Biochemist: The target is a Bacteroidota protein with a lipid/polyisoprenoid-binding YceI-like domain: MNFTWIIALIGLTFGQLSDTKLYEVDKGSVYFRSDAPLELIEASSTELKGLINAEERTFAFSVPMSSFEGFNSPLQRVHFNENYMESKQYPNATFSGKIIENIDFTKDGLYTVRAKGQLNVHGIKRERIIRSELQVEEGQIEVRADFTVLLAEHDISIPKIVHQKIAEEIAVEIRAVFLPKTP

The starting design is an antibody Fv: VH: QVQLVQSGAEVKKPGSSVKVSCKASGGSFRNFPFSWVRQAPGQGLEWMGGIIPPSGTTNYAQKFQGRVTITADESTSTAYMELSSLRSEDTAVYYCARLRLSFPFGSSRKIFTMYIWGQGTTVTVSS VL: QSALTQPASVSASPGQSITISCTGTSSDTGLWDYVSWYQQHPGKAPKLLIFDANKRPSGVSHRFSGSKSGNTASLTISGLQAEDEADYYCASYNSNDHTVFGTGTKVTVL

Predicted complex (target, then binder):
Amino acid sequence: MNFTWIIALIGLTFGQLSDTKLYEVDKGSVYFRSDAPLELIEASSTELKGLINAEERTFAFSVPMSSFEGFNSPLQRVHFNENYMESKQYPNATFSGKIIENIDFTKDGLYTVRAKGQLNVHGIKRERIIRSELQVEEGQIEVRADFTVLLAEHDISIPKIVHQKIAEEIAVEIRAVFLPKTP
Amino acid sequence: QVQLVQSGAEVKKPGSSVKVSCKASGGSFRNFPFSWVRQAPGQGLEWMGGIIPPSGTTNYAQKFQGRVTITADESTSTAYMELSSLRSEDTAVYYCARLRLSFPFGSSRKIFTMYIWGQGTTVTVSS
Amino acid sequence: QSALTQPASVSASPGQSITISCTGTSSDTGLWDYVSWYQQHPGKAPKLLIFDANKRPSGVSHRFSGSKSGNTASLTISGLQAEDEADYYCASYNSNDHTVFGTGTKVTVL
């Protein structure tokens, strides 16, 4: 829905880049799983967007909440967007910050890094340090990150009637391929 | 493009040891995991073990545990495999391979694929 | 851990398609998402053809494709050519994340 807004925010964040090596998501996906005693809920999005500034070691990711597909029913997707995420008011989840380790993205290899930044879910920002695997090969950066999100930390309450069907801690998996952004 | 160049053929006596080298060029050696695979004459491929730099974590097939030592020297961009207490059945071509991490959803396992291979080193064990 | 089972040989005429199966004793079907396939010409090192069950590395012909179903993975070679005559190995992983190769398949182009 707000891809233009996402692009504008990313562009403003990186608007002073002229000759800096910039990488953009070519293929990116987010998957989440709520594994509760009475119900397993899974959904994924293929609309993850993101940028990495290799020289400054900064990054920004964004995913539209309305882009998640799956769920156990169409009604469950509606409740996700309307009741829990409030996607009209908070259309995107974001994560932006800096890669702690000083790595050289021009050198092929497998790197384990810590991405430190602000995770904005449901309009609530929390600082997170997310361990990520980066595989650099022939100008590509492939990213893997698996982490959890506590719903209470993002002001998402679980009604008592469904508390055994929605997990308090949500497993999240990110997979992305970044390519150099051509001048 | 990374290339792997292995040391030359060796002829060894039973009971001795062999150390095969694998030099990487054309890319960063640091943070590259490696595996060693052998192939006896007329036989299939047999995984021996691997190493993950810079931690140096090694993982060996049970068959070779206690006889194989896999190391890496980042200063020379060279991986090594040493096999001790050689027997005639250790006659084989020994390959090194640079590994690539697999990133499928739904798994936290670190699974590696052998995507670049050395040319092989023939080791002959005979009396 | 037993080697993965492959047919010992497969042959076909140029232009035909062949499929090579790779079957294991399944205790962890998730590991079939990681199956890789290698081509080996006589006297040469193996070459990666397929990884993660169905992905091709850069420079590998689209004539090679991979698939999986249950505890079986398959490599398909379409439009068979003379240079495809080689040995082919699948690989997967055991519960200790050790690589387990298949028994190998010799492909003969008639």

How does it sit?

Structural biologist: Heavy CDR-H3 lies across the target's strands, meeting both acidic and basic side chains, while CDR-H1 rests near target D108, G109 and L110. Numbering is sequential along each chain, and residues not marked heavy or light are the target's. All structures and binding effects here are computed predictions, not measurements.

Biochemist: Take heavy S28G/R100H/S108D. Heavy S28 has no steady contact, heavy R100 forms salt bridges with E137 and E142, and heavy S108 makes a backbone hydrogen bond to R144. What would you anticipate?

Structural biologist: A predicted decline, with no reliable pose. Histidine is shorter than arginine and mostly uncharged, which may matter, but the mutations can't be separated.

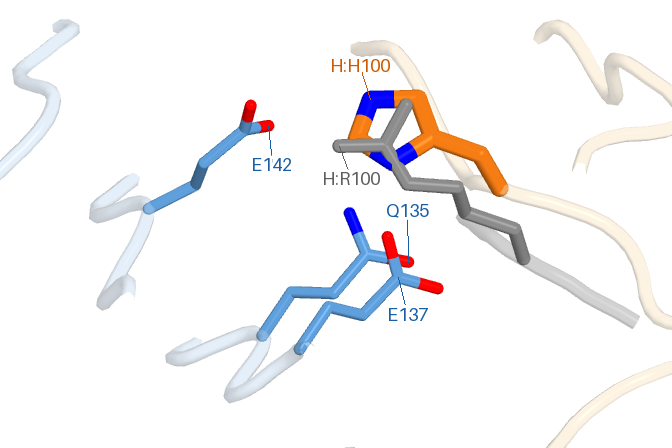
Heavy R100H near target Q135, E137 and E142, with the old side chain gray, the new one orange and target residues blue. These views use one predicted model apiece and draw its polar contacts as dashes; the text counts only contacts that most of the models share.

Biochemist: With heavy R100P alone, replacing that same bridging arginine, does the binder become less sticky?

Structural biologist: Yes, it is predicted to, and its placement is again uncertain. Proline removes the positive charge and constrains the backbone; either could hurt.

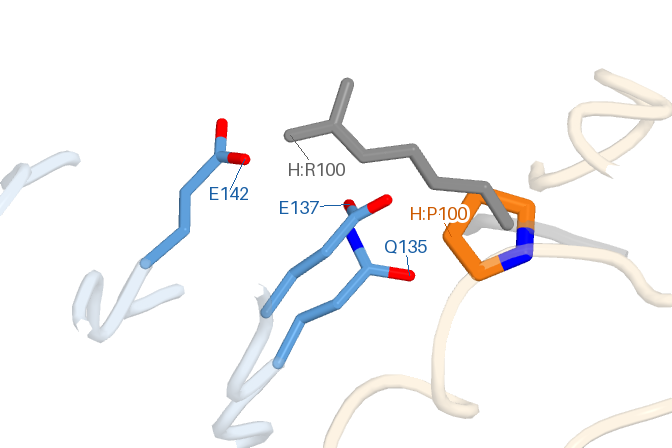
Heavy R100P laid onto the earlier design's pose, near target Q135, E137 and E142.

Biochemist: Heavy G106, in CDR-H3, makes a backbone hydrogen bond to E173. Would you keep G106R or drop it?

Structural biologist: Keep it; predicted binding improves, so it becomes the baseline. The arginine retains that bond, lies against Y31 and pairs with E42. It probably helps by reaching partners that glycine cannot.

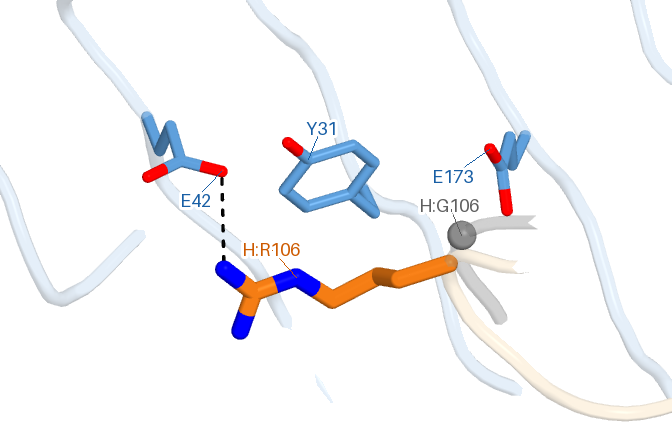
Heavy G106R with target Y31, E42 and E173.

Biochemist: In this baseline, heavy Y115 of CDR-H3 rests against E137 and hydrogen-bonds to E138. Is Y115K deleterious?

Structural biologist: Yes, in the prediction. Lysine forms a salt bridge with E137, and heavy F32 gains contact with L110, but the E138 bond goes. The new charge pair apparently doesn't replace what tyrosine supplies.

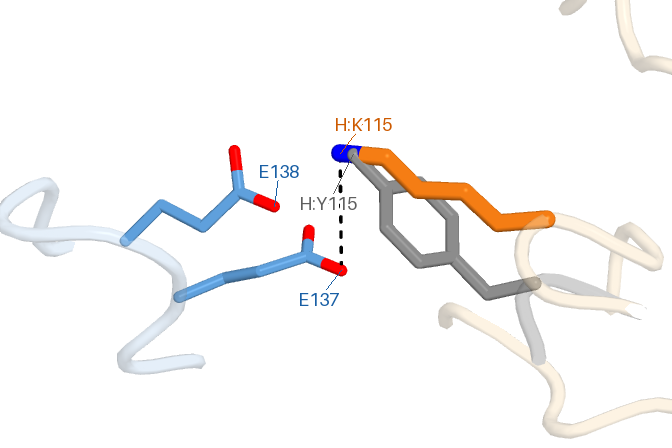
Heavy Y115K with target E137 and E138.

Biochemist: Heavy F32 sits on D108 and G109, heavy F105 covers S29, Y31, E173 and R175, and heavy S107 grazes R144 and E173. Assess whether heavy F32Q/F105L/S107K damages binding.

Structural biologist: It does; predicted binding suffers badly. Glutamine shifts toward L110 and bonds to its backbone, leucine keeps only Y31 and R175, and lysine hardly engages. Heavy R98 also loses a salt bridge with E137, despite small gains nearby. Reduced aromatic coverage is one plausible cause.

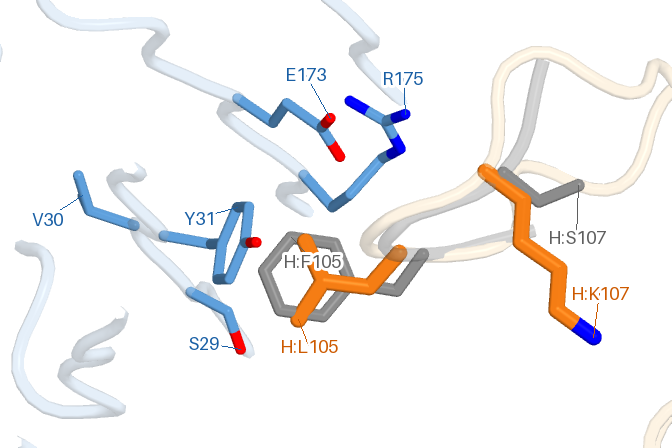
Heavy F105L/S107K with target S29, V30, Y31, E173 and R175.

Biochemist: Heavy F32H/F105R/R100M replaces the same phenylalanines, plus the arginine, which now pairs only with E142. What do you expect?

Structural biologist: A steep predicted decline, and no dependable pose. Ring packing and charge pairing are disturbed together, so I can't single out a cause.

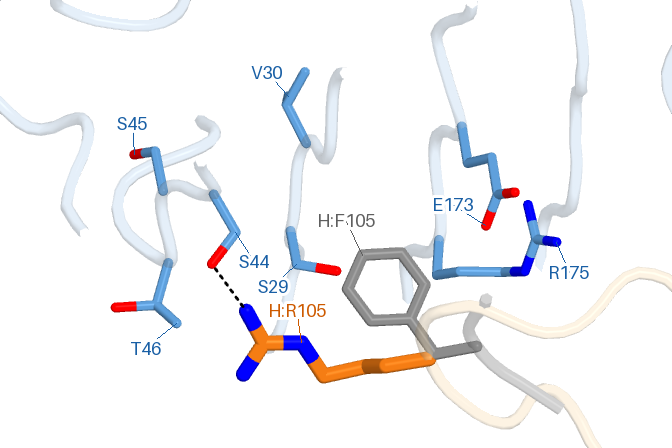
Heavy F105R near target S29, V30, S44, S45, T46, E173 and R175.

Biochemist: Heavy P104, in CDR-H3, only brushes R144 and R175. Does P104V make the binder less sticky?

Structural biologist: No, about equally sticky in the model, and the baseline stays. Valine makes a backbone hydrogen bond to R144, and heavy R100 regains E137, without evident benefit. Proline's ring seems dispensable here.

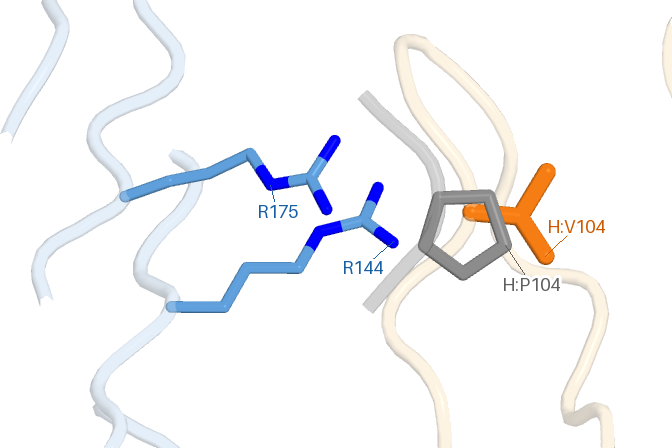
Heavy P104V with target R144 and R175.

Biochemist: Heavy R100F puts a ring in place of the arginine paired with E142. Keep or drop?

Structural biologist: Drop it; predicted binding falls sharply, and no pose is convincing. Phenylalanine offers bulk without charge, so together with the proline result it suggests this acidic spot wants a cation.

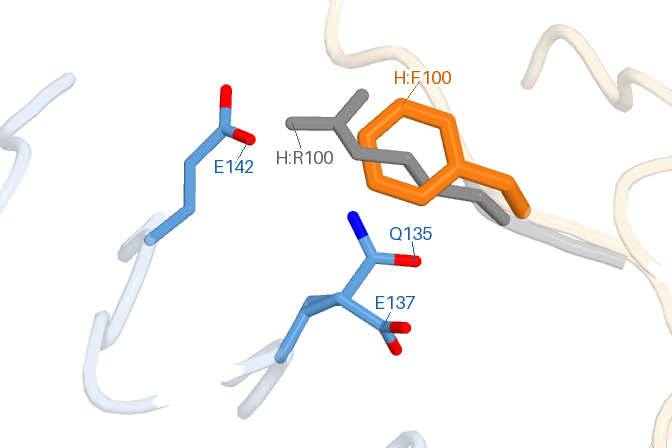
Heavy R100F near target Q135, E137 and E142.

Biochemist: Is heavy F32R deleterious, replacing the CDR-H1 ring that lies on D108 and G109?

Structural biologist: Yes, predicted binding weakens. Arginine keeps that packing and adds salt bridges to D108 and E137, while heavy S28 bonds to the D108 backbone. These contacts don't explain the loss.

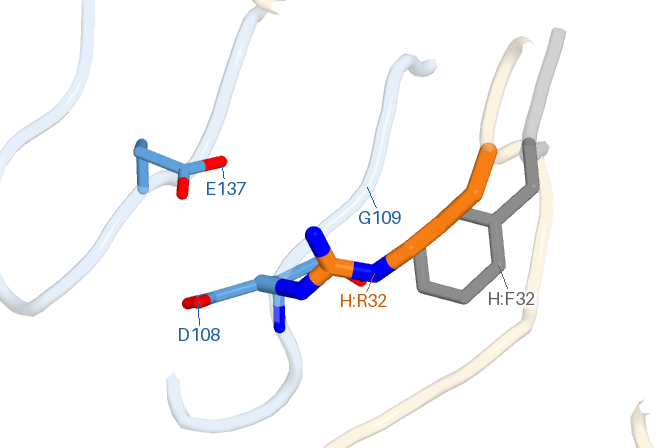
Heavy F32R with target D108, G109 and E137.

Biochemist: Heavy F103, in CDR-H3, spans E133, E142, V143 and R144. Heavy S107 skims R144 and E173, and heavy Y115 meets E137 and E138. Does heavy F103I/S107A/Y115R damage binding?

Structural biologist: It does, severely, in the prediction, leaving no trustworthy pose. Isoleucine may cover the strands less well than a flat ring, though the other mutations could contribute.

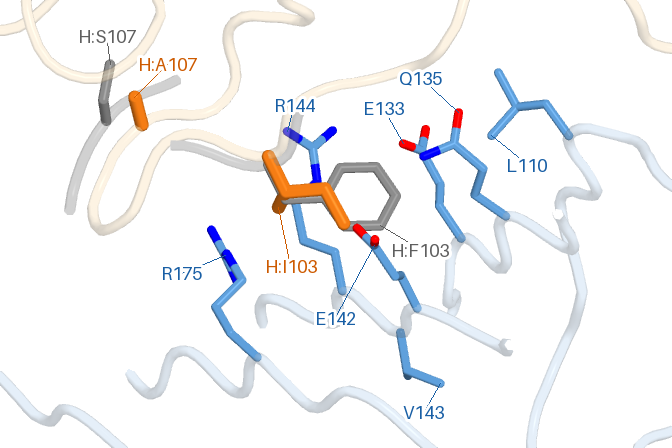
Heavy F103I/S107A near target L110, E133, Q135, E142, V143, R144 and R175.

Biochemist: What would you anticipate from heavy F105V alone, at the ring covering S29, Y31, E173 and R175?

Structural biologist: A decline in computed binding. Valine loses S29 and Y31 and scarcely reaches E173 and R175. This patch probably needs a broad side chain, which fits the leucine mutant too.

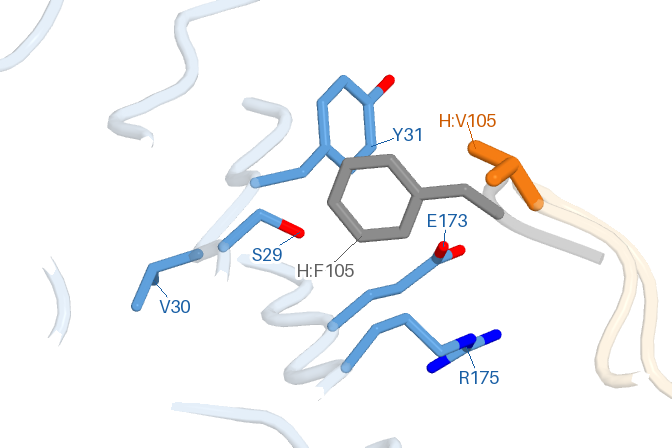
Heavy F105V with target S29, V30, Y31, E173 and R175.

Biochemist: Heavy S28, in CDR-H1, lightly touches K107 and D108. Heavy S107 still grazes R144 and E173, and heavy Y115 holds E137 and E138. Is heavy S28W/S107I/Y115T less sticky?

Structural biologist: Yes, as modelled. Tryptophan leans on K107 and isoleucine makes a backbone bond to R144, while heavy R100 gains E137 and heavy F103 gains R175. But threonine loses steady contact with the target, which may outweigh those additions.

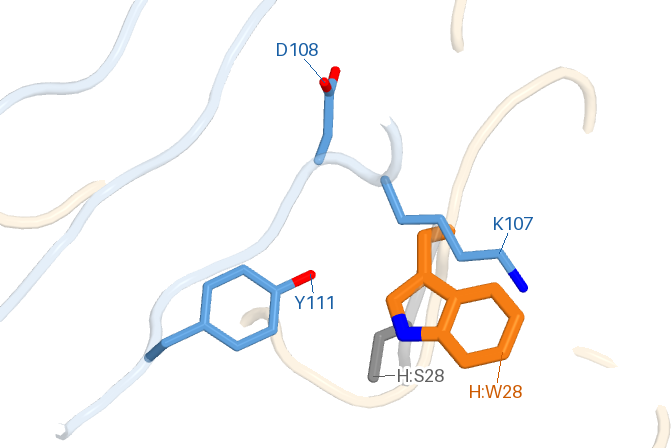
Heavy S28W with target K107, D108 and Y111.

Biochemist: Heavy R100Q comes with light Y34D/P57E. The arginine pairs with E142; the light residues, in CDR-L1 and CDR-L2, have no steady contacts. Keep or drop?

Structural biologist: Drop it; predicted binding is much poorer and the pose unresolved. Neutral glutamine fits the pattern at heavy 100, although adding acids against an acidic site could also hurt.

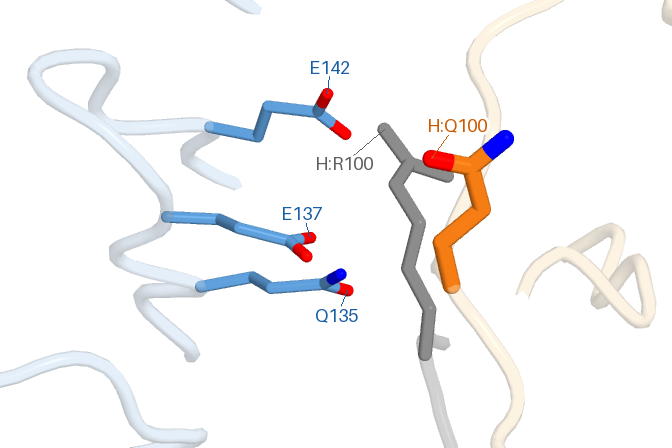
Heavy R100Q near target Q135, E137 and E142.

Biochemist: Heavy R30, in CDR-H1, has no steady contact. Heavy L101, in CDR-H3, rests on L110 with a backbone bond to Q135, and heavy Y115 meets E137 and E138. Is heavy R30I/L101K/Y115K deleterious?

Structural biologist: No, it is predicted to be strongly advantageous, and becomes the baseline. Heavy K101 keeps leucine's contacts and pairs with E133, despite the like charge of nearby R144. Heavy K115 bridges E137 and E138, while heavy I30 just brushes G109 and L110. Heavy R100 regains E137, and heavy F103 reaches L110. Better charge matching is plausible, but heavy Y115K fared worse alone, so credit belongs to the combination.

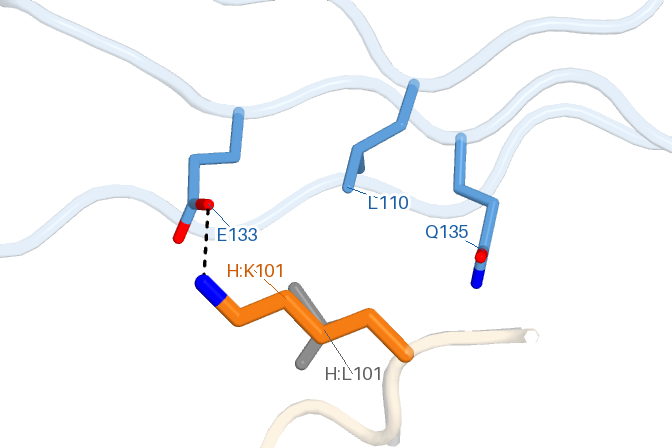
Heavy L101K with target L110, E133 and Q135.

Biochemist: Heavy P33, in CDR-H1, makes only glancing contact with L110. Assess whether P33V damages binding.

Structural biologist: It doesn't; predicted binding is about stable, and the baseline stands. Valine touches L110 just as lightly, so little seems to depend on this swap.

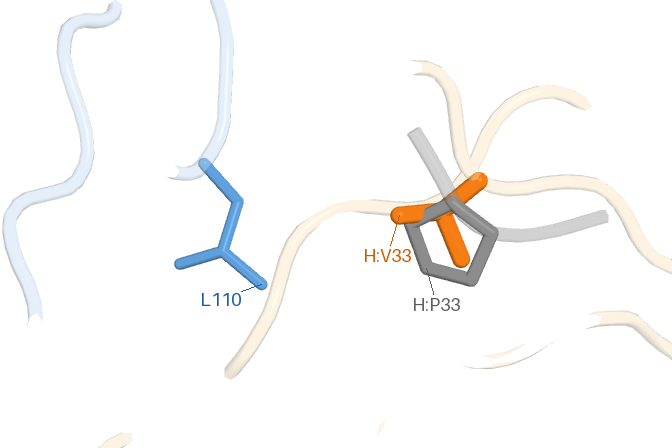
Heavy P33V with target L110.

Biochemist: Light P57, in CDR-L2, has no steady partner. What do you expect from P57Q?

Structural biologist: Essentially no predicted change, so proline stays. Glutamine only skims E138, probably too lightly to matter.

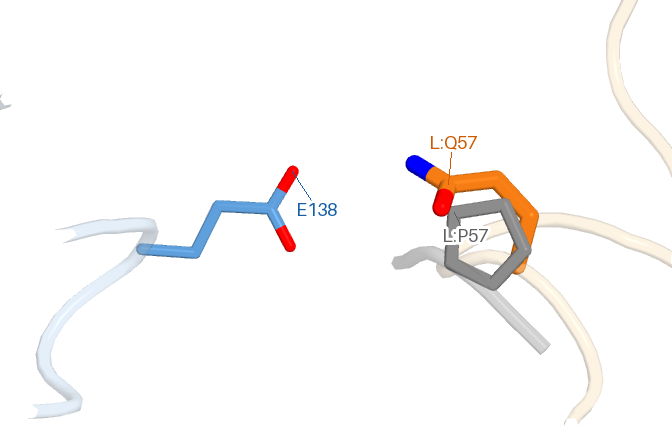
Light P57Q with target E138.

Biochemist: Heavy F32 lies on D108 and G109, and heavy P33 brushes L110. Heavy F103 now covers L110, E133, Q135, E142, V143 and R144, with a backbone bond to R175. Is heavy F32Y/P33F/F103I less sticky?

Structural biologist: Yes, far less in the prediction, with no credible pose. Both mutants carrying heavy F103I behave this way, which points toward that ring without isolating it. Extra bulk in CDR-H1 could also interfere.

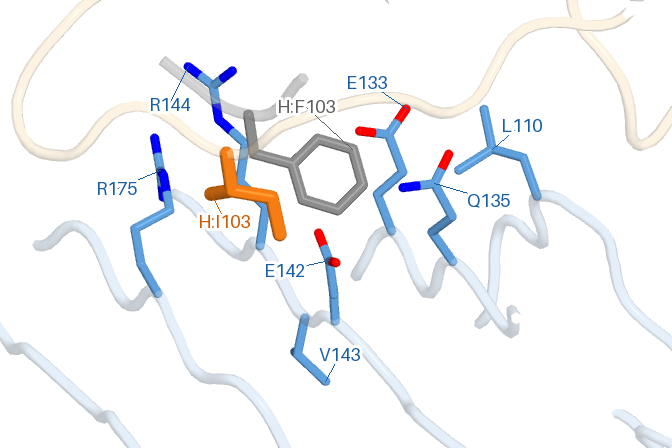
Heavy F103I near target L110, E133, Q135, E142, V143, R144 and R175.

Biochemist: Which design comes out best overall?

Structural biologist: The one carrying heavy R30I/L101K/G106R/Y115K. Its predicted binding is far better than the starting design's, though confidence in the interface is only moderate.

Its sequence is: VH: QVQLVQSGAEVKKPGSSVKVSCKASGGSFINFPFSWVRQAPGQGLEWMGGIIPPSGTTNYAQKFQGRVTITADESTSTAYMELSSLRSEDTAVYYCARLRKSFPFRSSRKIFTMKIWGQGTTVTVSS VL: QSALTQPASVSASPGQSITISCTGTSSDTGLWDYVSWYQQHPGKAPKLLIFDANKRPSGVSHRFSGSKSGNTASLTISGLQAEDEADYYCASYNSNDHTVFGTGTKVTVL

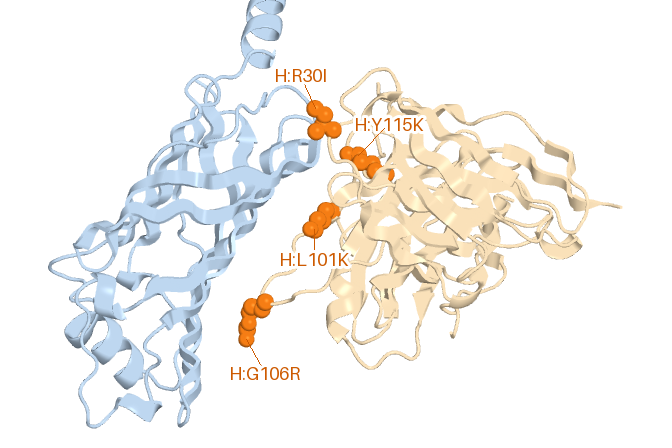
The whole final complex, with the target pale blue, the binder pale orange and side chains that differ from the start as orange spheres.

Biochemist: So what does this target want from a binder?

Structural biologist: The predictions favor a CDR-H3 that combines long positive side chains with flat rings. They favor arginine at heavy 100 facing E137 and E142, and at heavy 106 reaching E42 and Y31. Lysines at heavy 101 and 115 meet E133, E137 and E138, but are supported only together and alongside heavy I30. Phenylalanine suits heavy 105 over Y31 and R175, heavy 32 on D108 and G109, and probably heavy 103 across the strands.

Heavy 33, heavy 104 and light 57 tolerate the single swaps described without gaining. The predictions argue against neutralizing heavy R100, shrinking the CDR-H3 rings or adding positive charge indiscriminately: heavy F32R and heavy Y115K each form new salt bridges, yet alone each lowers predicted binding.